Interviewer: How does an antibody hold a surface made largely of polar and charged loops, where water competes for every hydrogen bond? That is the problem at this site on interferon-induced 17 kDa protein.

The target sequence is: MDEPLSILVRNNKGRSSTYEVRLTQTVAHLKQQVSGLEGVQDDLFWLTFEGKPLEDQLPLGEYGLKPLSTVFMNLRLRGGLEHHHHHH

The starting antibody Fv is: VH: QVQLVQSGAEVKKPGASVKVSCKASGYTVRYLFIHWVRQAPGQGLEWMGRISLLDGLTKYAPRLQDRVTMTRDTSTSTVYMELSSLRSEDTAVYYCARLRPPYSRSIAYWGQGTTVTVSS VL: DVVMTQSPLSLPVTLGQPASISCKSSQSLLHRGGINELNWFQQRPGQSPRRLIYEATKRDSGVPDRFSGSGSGTDFTLKISRVEAEDVGVYYCMQQRGSPPTFGQGTRLEIK

The predicted pose of the binder on its target:
Amino acid sequence: MDEPLSILVRNNKGRSSTYEVRLTQTVAHLKQQVSGLEGVQDDLFWLTFEGKPLEDQLPLGEYGLKPLSTVFMNLRLRGGLEHHHHHH
Amino acid sequence: QVQLVQSGAEVKKPGASVKVSCKASGYTVRYLFIHWVRQAPGQGLEWMGRISLLDGLTKYAPRLQDRVTMTRDTSTSTVYMELSSLRSEDTAVYYCARLRPPYSRSIAYWGQGTTVTVSS
Amino acid sequence: DVVMTQSPLSLPVTLGQPASISCKSSQSLLHRGGINELNWFQQRPGQSPRRLIYEATKRDSGVPDRFSGSGSGTDFTLKISRVEAEDVGVYYCMQQRGSPPTFGQGTRLEIK
């Protein structure tokens, strides 16, 4: 439950990076980790897994992530338009 | 179902610090973000920051980040907001609040407010 | 930050008449699922704020049905179909789509 695992986050350019996470941490915590690696402020993107938007206050474990699951990063564009990737 | 009870009023001198507590009780408090919002006399609402009861992660308003610290005690389901280097313009009612998360049917709740007066 | 602009800032209303408050955001509050992350709060004199409307249109538990919210994207409205004496107070819109959450300036509703 509190054991670390590796997941992948695919950025808006299609490049995946590995993150060490705990299923007991918040989505907001993962967004902070992604923000640090990608250089994008955490309020300028949202994350999806299997087509579902991840809610900042919920633990990652609510979403059924497994080792090497792929989470998608979706940018919030200037002017309110948003881009997102479909999951595969 | 969630109740937020805050500590009592404070009178402080400029340059001091204040620490306000907010105890959460009720069903599923483990997953709460607790937000802090203040209101100067006769003024609107100003968001100060938030803290997760789950993992302690904080986010602060940029204008206050140098002076505000939020902490939690999971054993008592209590969060604390500490504001340092107090000035007269920090005189306000300080609220803790559960602001509704997206996709949640949870009711938003506000604490009763804590009056902090900063005067010479 | 997402700027929330309310109008009017002062709203005198005759008892029993309708009232309408506008809130505009500097960025769209519409989520991918068609949900607007816009809330309306009421603050009666001397009290903590209480939520009236969430997701732009949904009434919170215990809120009278004379209160209704509408709008999408950047333009939102709170309506009171028949103003009662207990409705006196300040009304705030608040967005939670962006971080940090931000509030409108407030609309002071008074009985004239």

Designer: In general, it has to replace that water with well-placed polar groups and cover whatever nonpolar surface is available. All structures and outcomes here come from computation, with no binding measured. H: and L: mark the binder's heavy and light chains, target residues have no prefix, and numbering is sequential along each chain. Each candidate is compared with the parent, the best design so far.

Interviewer: Take H:Ser52His with L:Arg97His. The CDR-H2 serine grazes Thr26. The CDR-L3 arginine forms a salt bridge with Glu82 and lies against the like-charged Arg76, sharing a backbone hydrogen bond. Does the pair reduce affinity?

Designer: Yes, predicted affinity falls. No reliable bound pose emerges, so the contacts cannot explain the loss, and either substitution could be responsible.

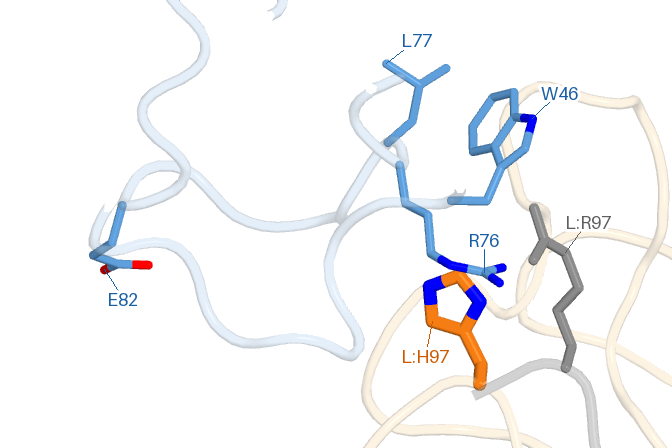
L:Arg97His is shown near Trp46, Arg76 and Glu82, with the old side chain gray, the new one orange and target residues blue. These views use one predicted model apiece and draw its polar contacts as dashes; the text counts only contacts that most of the models share.

Interviewer: H:Leu54, in CDR-H2, rests on Thr26 and Pro59. True or false: H:Leu54Asp would boost affinity.

Designer: False; computed affinity goes down, and the binder's placement is uncertain. Aspartate probably gives up nonpolar contact and puts a charge where shedding water is costly.

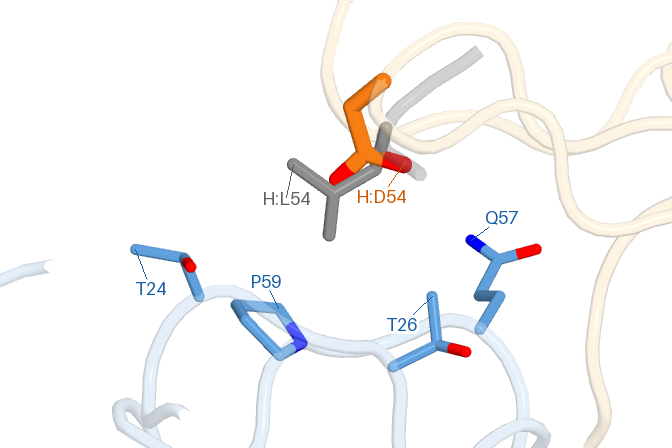
H:Leu54Asp is overlaid on the parent's pose beside Thr26 and Pro59.

Interviewer: Imagine H:Leu54Trp at that same contact, plus L:Ser28Tyr in CDR-L1, where serine brushes Gly80. How would affinity compare?

Designer: It is predicted to be lower than the parent's, with no dependable pose. Tryptophan may be too bulky for leucine's place, though the tyrosine could also be at fault.

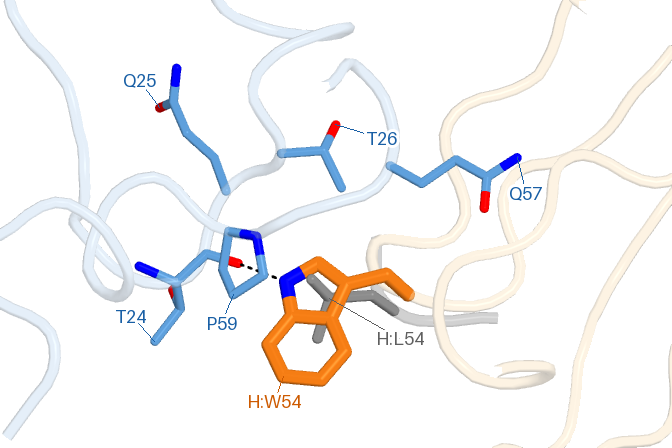
H:Leu54Trp is shown with Thr24, Thr26 and Pro59.

Interviewer: H:Phe33 in CDR-H1 lies against Asp56 and Gln57, while H:Tyr103 in CDR-H3 has no lasting contact. What happens with H:Phe33Tyr and H:Tyr103Arg?

Designer: Modelled binding gets weaker, and the complex is poorly defined. An added hydroxyl might be awkward to bury, or arginine might disturb CDR-H3, but the effects cannot be separated.

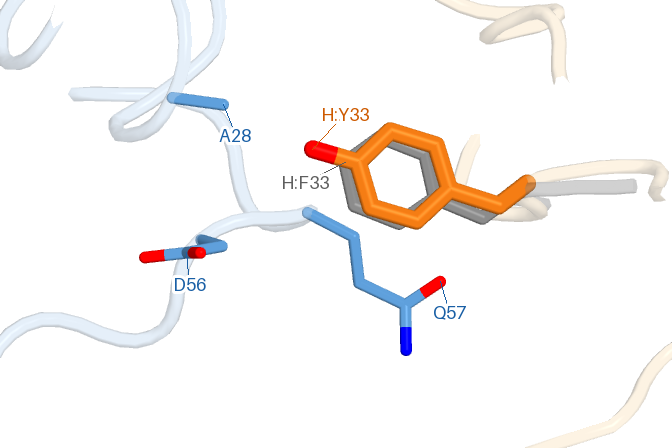
H:Phe33Tyr appears beside Ala28, Asp56 and Gln57.

Interviewer: H:Leu57 in CDR-H2 covers Ala28 and His29 on a target helix. Would H:Leu57Asn strengthen the grip?

Designer: No, it weakens the predicted grip and leaves no clear pose. Asparagine is close to leucine in size but polar, which suggests that this patch prefers a nonpolar partner.

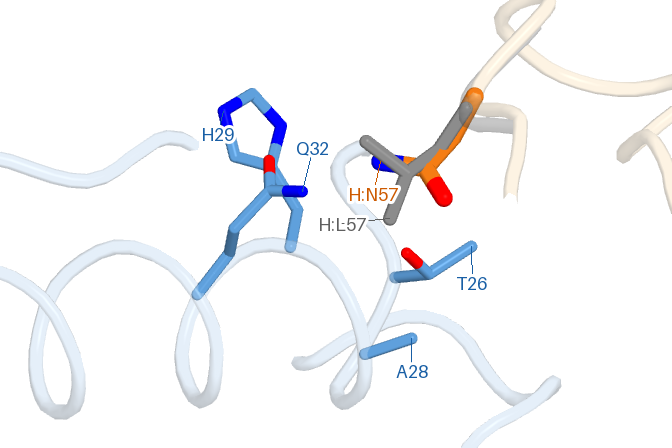
H:Leu57Asn is overlaid on the parent's pose near Ala28, His29 and Gln32.

Interviewer: H:Pro101 in CDR-H3 just reaches Gln57, and L:Arg97 meets Arg76 and Glu82. Does combining H:Pro101Ser with L:Arg97Val reduce affinity?

Designer: No, it raises predicted affinity greatly, and this candidate becomes the parent. L:Val97 sits against Arg76 and gives up the salt bridge to Glu82, which appears to belong to a purification tag's linker. H:Ser101 has no steady contact, but H:Arg100 gains a salt bridge with Glu55, and both it and H:Phe33 gain backbone hydrogen bonds to Gln57.

Valine may relieve repulsion while preserving packing, and losing proline may let CDR-H3 settle differently. Neither earns the credit alone, and the earlier histidine pair shows that removing this arginine does not guarantee a gain.

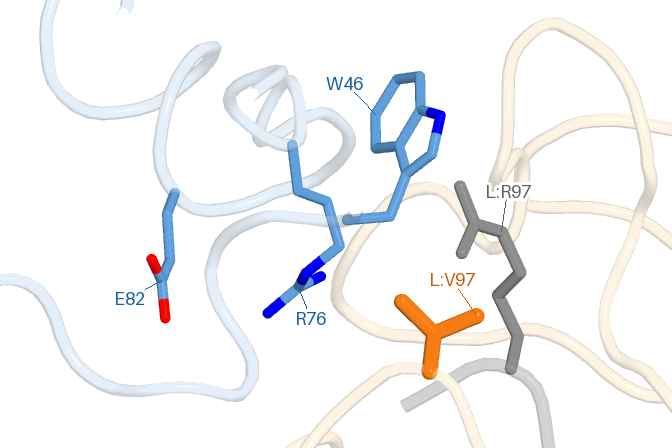
L:Arg97Val is shown with Trp46, Arg76 and Glu82.

Interviewer: H:Asp55 in CDR-H2 nestles against Thr26, hydrogen bonding to its side chain and backbone. True or false: H:Asp55Ser would boost affinity.

Designer: False; predicted affinity drops sharply, with no trustworthy pose. Serine can form hydrogen bonds, but its short hydroxyl side chain probably cannot reproduce the carboxylate's hold on Thr26.

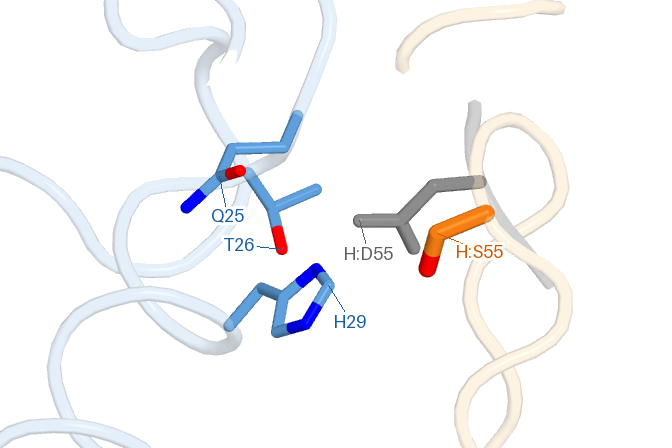
H:Asp55Ser is overlaid on the parent's pose near Gln25, Thr26 and His29.

Interviewer: H:Lys59 in CDR-H2 forms a salt bridge with Asp42. L:Ser99 in CDR-L3 touches Asp43 and shares a backbone hydrogen bond with it. Imagine the parent with only H:Lys59Ser and L:Ser99Gly added. How does it compare?

Designer: Its computed affinity is far lower, and its placement is unresolved. Losing the charge that complements this acidic loop is a plausible cause, as is loosening CDR-L3 with glycine.

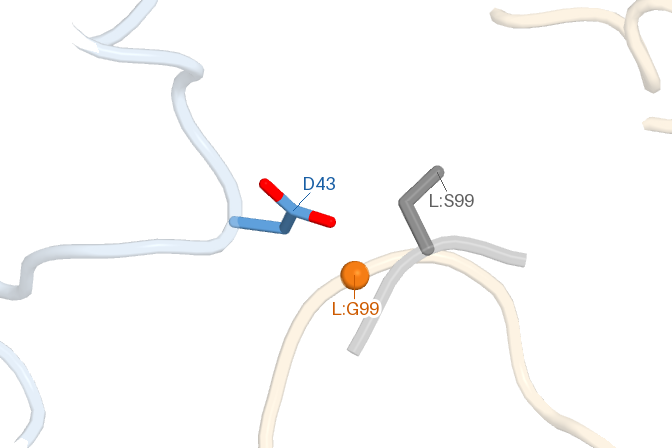
L:Ser99Gly is shown beside Asp43.

Interviewer: What happens if we change that salt-bridging lysine with H:Lys59Asn and add L:His31Phe, where the CDR-L1 histidine leans on Trp46?

Designer: Predicted binding gets much weaker, again without a settled pose. Both candidates lacking the lysine fare badly, which points toward the Asp42 salt bridge, although each carries another substitution.

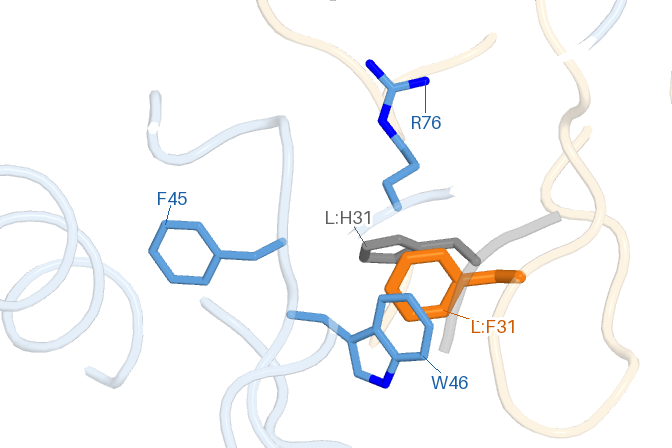
L:His31Phe is overlaid on the parent's pose near Phe45, Trp46 and Arg76.

Interviewer: Return to the leucine on Thr26 and Pro59. Would H:Leu54His strengthen the grip?

Designer: No, the modelled grip weakens. Histidine keeps Thr26 and hydrogen bonds to the Thr24 backbone, but lets go of Pro59. Elsewhere, L:Gln27 loses a hydrogen bond to Arg76, and L:Arg32 loses contact with Pro53. The new bond apparently does not repay those losses. Alongside aspartate and tryptophan, this suggests a preference for a medium-sized nonpolar side chain.

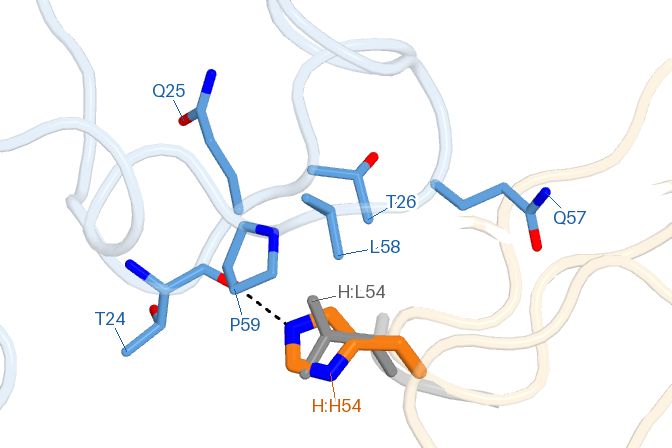
H:Leu54His appears with Thr24, Thr26 and Pro59.

Interviewer: H:Ser52 makes only glancing contact with Thr26. Does H:Ser52Lys reduce affinity?

Designer: Yes, predicted affinity falls steeply, and no convincing complex emerges. A residue with little contact can still have little room. Crowding near Thr26 would fit both this result and the earlier candidate with histidine here.

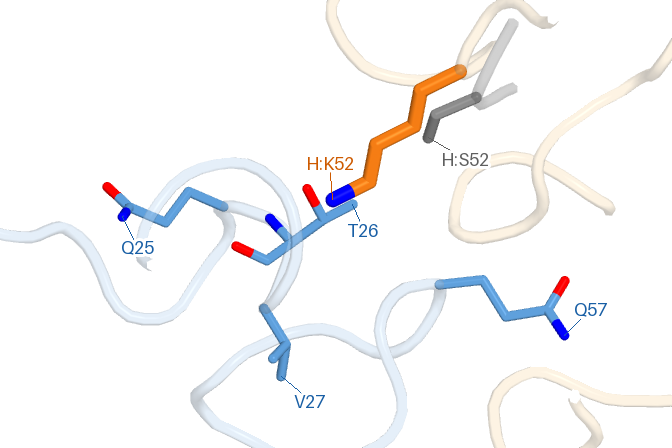
H:Ser52Lys is overlaid on the parent's pose near Thr26, Val27 and Gln57.

Interviewer: H:Phe33 contacts Asp56 and Gln57, with a backbone hydrogen bond to the latter, and H:Asp55 holds Thr26. True or false: H:Phe33Tyr with H:Asp55Glu would boost affinity.

Designer: False; computed affinity goes far down, leaving the pose undetermined. Glutamate keeps the charge but may overshoot the hydrogen bonding position. The tyrosine also appears in an earlier losing pair, so it may share the blame.

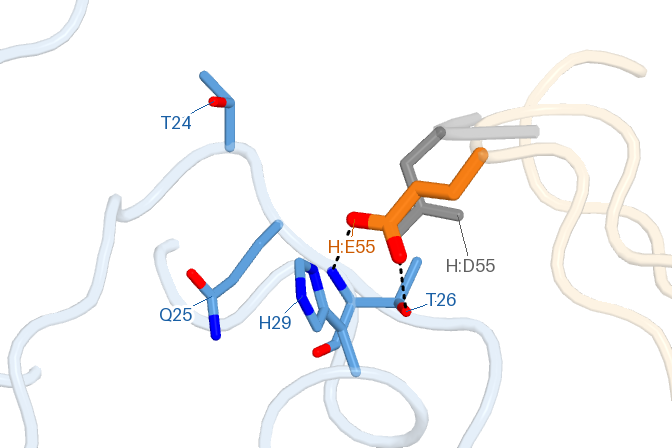
H:Asp55Glu is shown with Thr24, Thr26 and His29.

Interviewer: Imagine H:Asp55Ser at the Thr26 contact together with L:Gly98Asn, where the CDR-L3 glycine skims Asp43 and Arg76. How would affinity compare?

Designer: It is expected to be far below the parent's, with no reliable placement. H:Asp55Ser causes a large predicted loss by itself, so all we learn about the asparagine is that it fails to compensate.

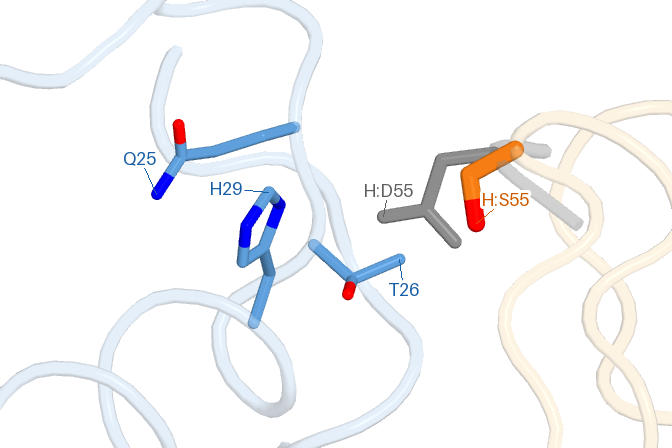
H:Asp55Ser is laid onto the parent's pose beside Gln25, Thr26 and His29.

Interviewer: What happens with H:Asp55Gly and L:Ser99Tyr, replacing the hydrogen bonding partners of Thr26 and Asp43, respectively?

Designer: Modelled binding gets much weaker, and the contacts are too uncertain to read. Glycine has no side chain to offer Thr26, which probably matters, while tyrosine might crowd Asp43.

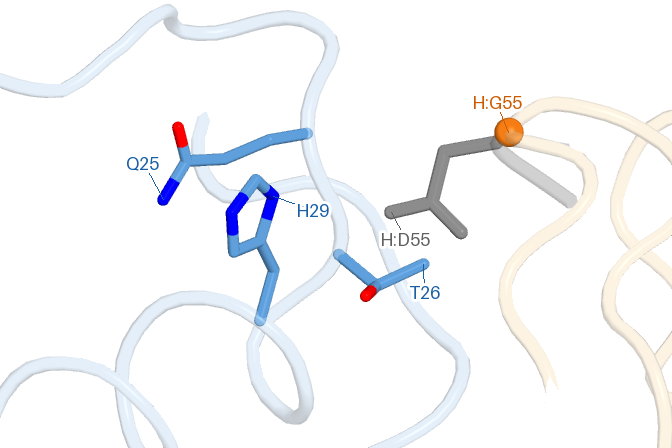
H:Asp55Gly is overlaid on the parent's pose near Gln25, Thr26 and His29.

Interviewer: In this parent, L:Ser28 lightly touches Arg76 and Gly79, and L:His31 rests on Trp46 in a target strand. Would L:Ser28Asn with L:His31Tyr strengthen the grip?

Designer: Yes, predicted binding strengthens, and both substitutions pass into the parent. L:Tyr31 lies against Trp46 and Arg76 and hydrogen bonds to Lys31 and the Phe45 backbone. L:Asn28 only brushes Leu77, Arg78 and Gly79. A ring with a polar tip plausibly suits this mixed surface, and the phenylalanine in the earlier losing pair lacks that tip. Still, no candidate isolates the tyrosine.

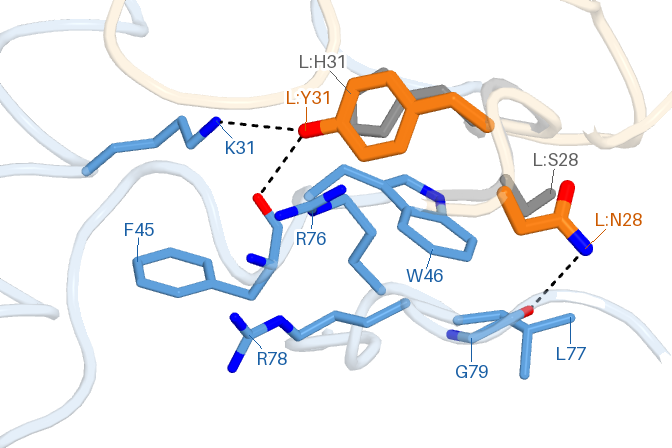
L:His31Tyr and L:Ser28Asn are shown with Lys31, Phe45, Trp46 and Arg76 through Gly79.

Interviewer: H:Leu99 in CDR-H3 has no consistent contact with the target. Does H:Leu99Pro reduce affinity?

Designer: No, it raises computed affinity, making this the parent. Proline only grazes Gln57, but H:Ser101 gains a backbone hydrogen bond to that residue, and H:Phe33 reaches Ala28. Against that, H:Arg105 comes near the like-charged Lys31, and L:Tyr31 loses its Phe45 bond and Arg76 contact. The benefit is probably indirect, with proline restricting the loop to a useful shape.

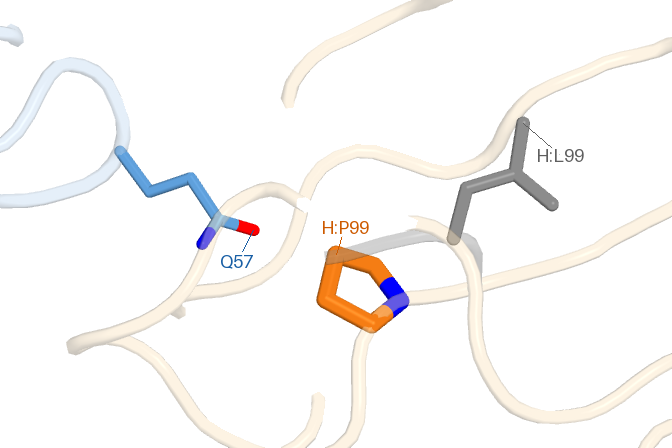
H:Leu99Pro is shown beside Gln57.

Interviewer: H:Leu57 now covers Ala28, His29 and Gln32, while L:Gly98 skims Asp43 and Arg76. True or false: H:Leu57Phe with L:Gly98Ala would boost affinity.

Designer: False; predicted affinity falls a long way. Phenylalanine meets the same helix residues and alanine keeps only a faint contact with Asp43, but the binder shifts on the target. The contacts alone do not explain so large a loss, though added bulk at either position may force the shift.

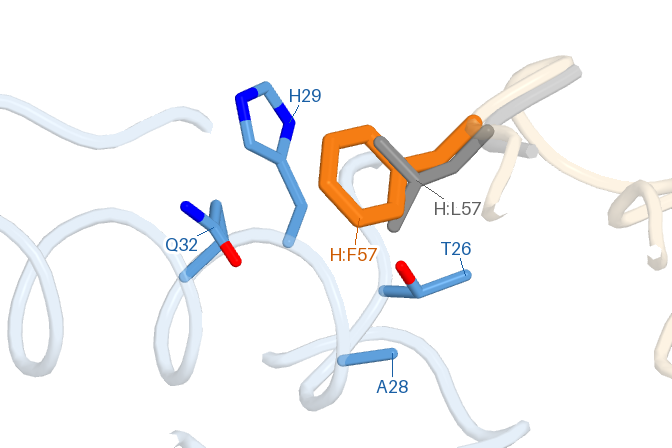
H:Leu57Phe appears with Ala28, His29 and Gln32.

Interviewer: Which design ranks highest overall?

Designer: The one carrying H:Leu99Pro, H:Pro101Ser, L:Ser28Asn, L:His31Tyr and L:Arg97Val. Its predicted binding is far better than the start's, and its interface is modelled with confidence.

Its sequence is: VH: QVQLVQSGAEVKKPGASVKVSCKASGYTVRYLFIHWVRQAPGQGLEWMGRISLLDGLTKYAPRLQDRVTMTRDTSTSTVYMELSSLRSEDTAVYYCARPRSPYSRSIAYWGQGTTVTVSS VL: DVVMTQSPLSLPVTLGQPASISCKSSQNLLYRGGINELNWFQQRPGQSPRRLIYEATKRDSGVPDRFSGSGSGTDFTLKISRVEAEDVGVYYCMQQVGSPPTFGQGTRLEIK

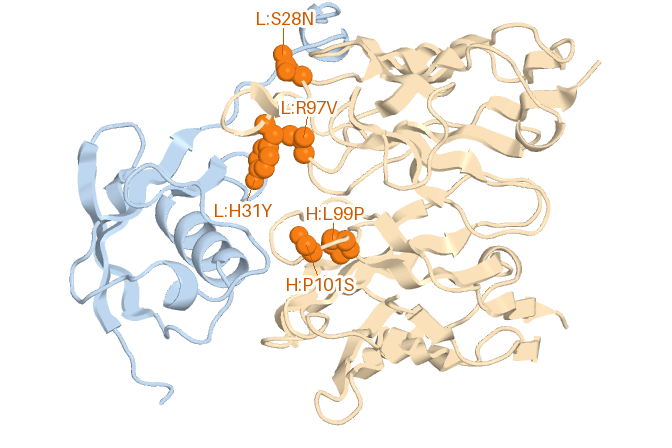
The whole final complex shows the target in pale blue and the binder in pale orange, with side chains that differ from the start as orange spheres.

Interviewer: What does this target want from a binder?

Designer: The predictions favor a closely fitted CDR-H2. That means the short carboxylate of H:Asp55 on Thr26, a small residue at H:Ser52, and medium-sized nonpolar side chains at H:Leu54 against Pro59 and H:Leu57 against the helix. Paired substitutions also support keeping the positive charge of H:Lys59 opposite Asp42 and the plain ring of H:Phe33 over Ala28, Asp56 and Gln57.

In CDR-H3, they favor H:Pro99 and a loop shape that lets H:Ser101, H:Pro102 and H:Ser104 make backbone hydrogen bonds with Gln57. In that arrangement, H:Tyr103 covers Leu58 and H:Arg105 pairs with Asp56.

On the light chain, they favor uncharged partners for Arg76, namely L:Val97 and L:Gln27, along with L:Ser99 at Asp43 and L:Arg32 lying across Trp46 and Pro53 while pairing with Glu55. L:Tyr31 comes from a favorable pair but is not among the final model's main contacts, so its role is less certain.

The predictions argue against adding bulk to CDR-H2, making its contacting leucines polar, or replacing the aspartate that holds Thr26.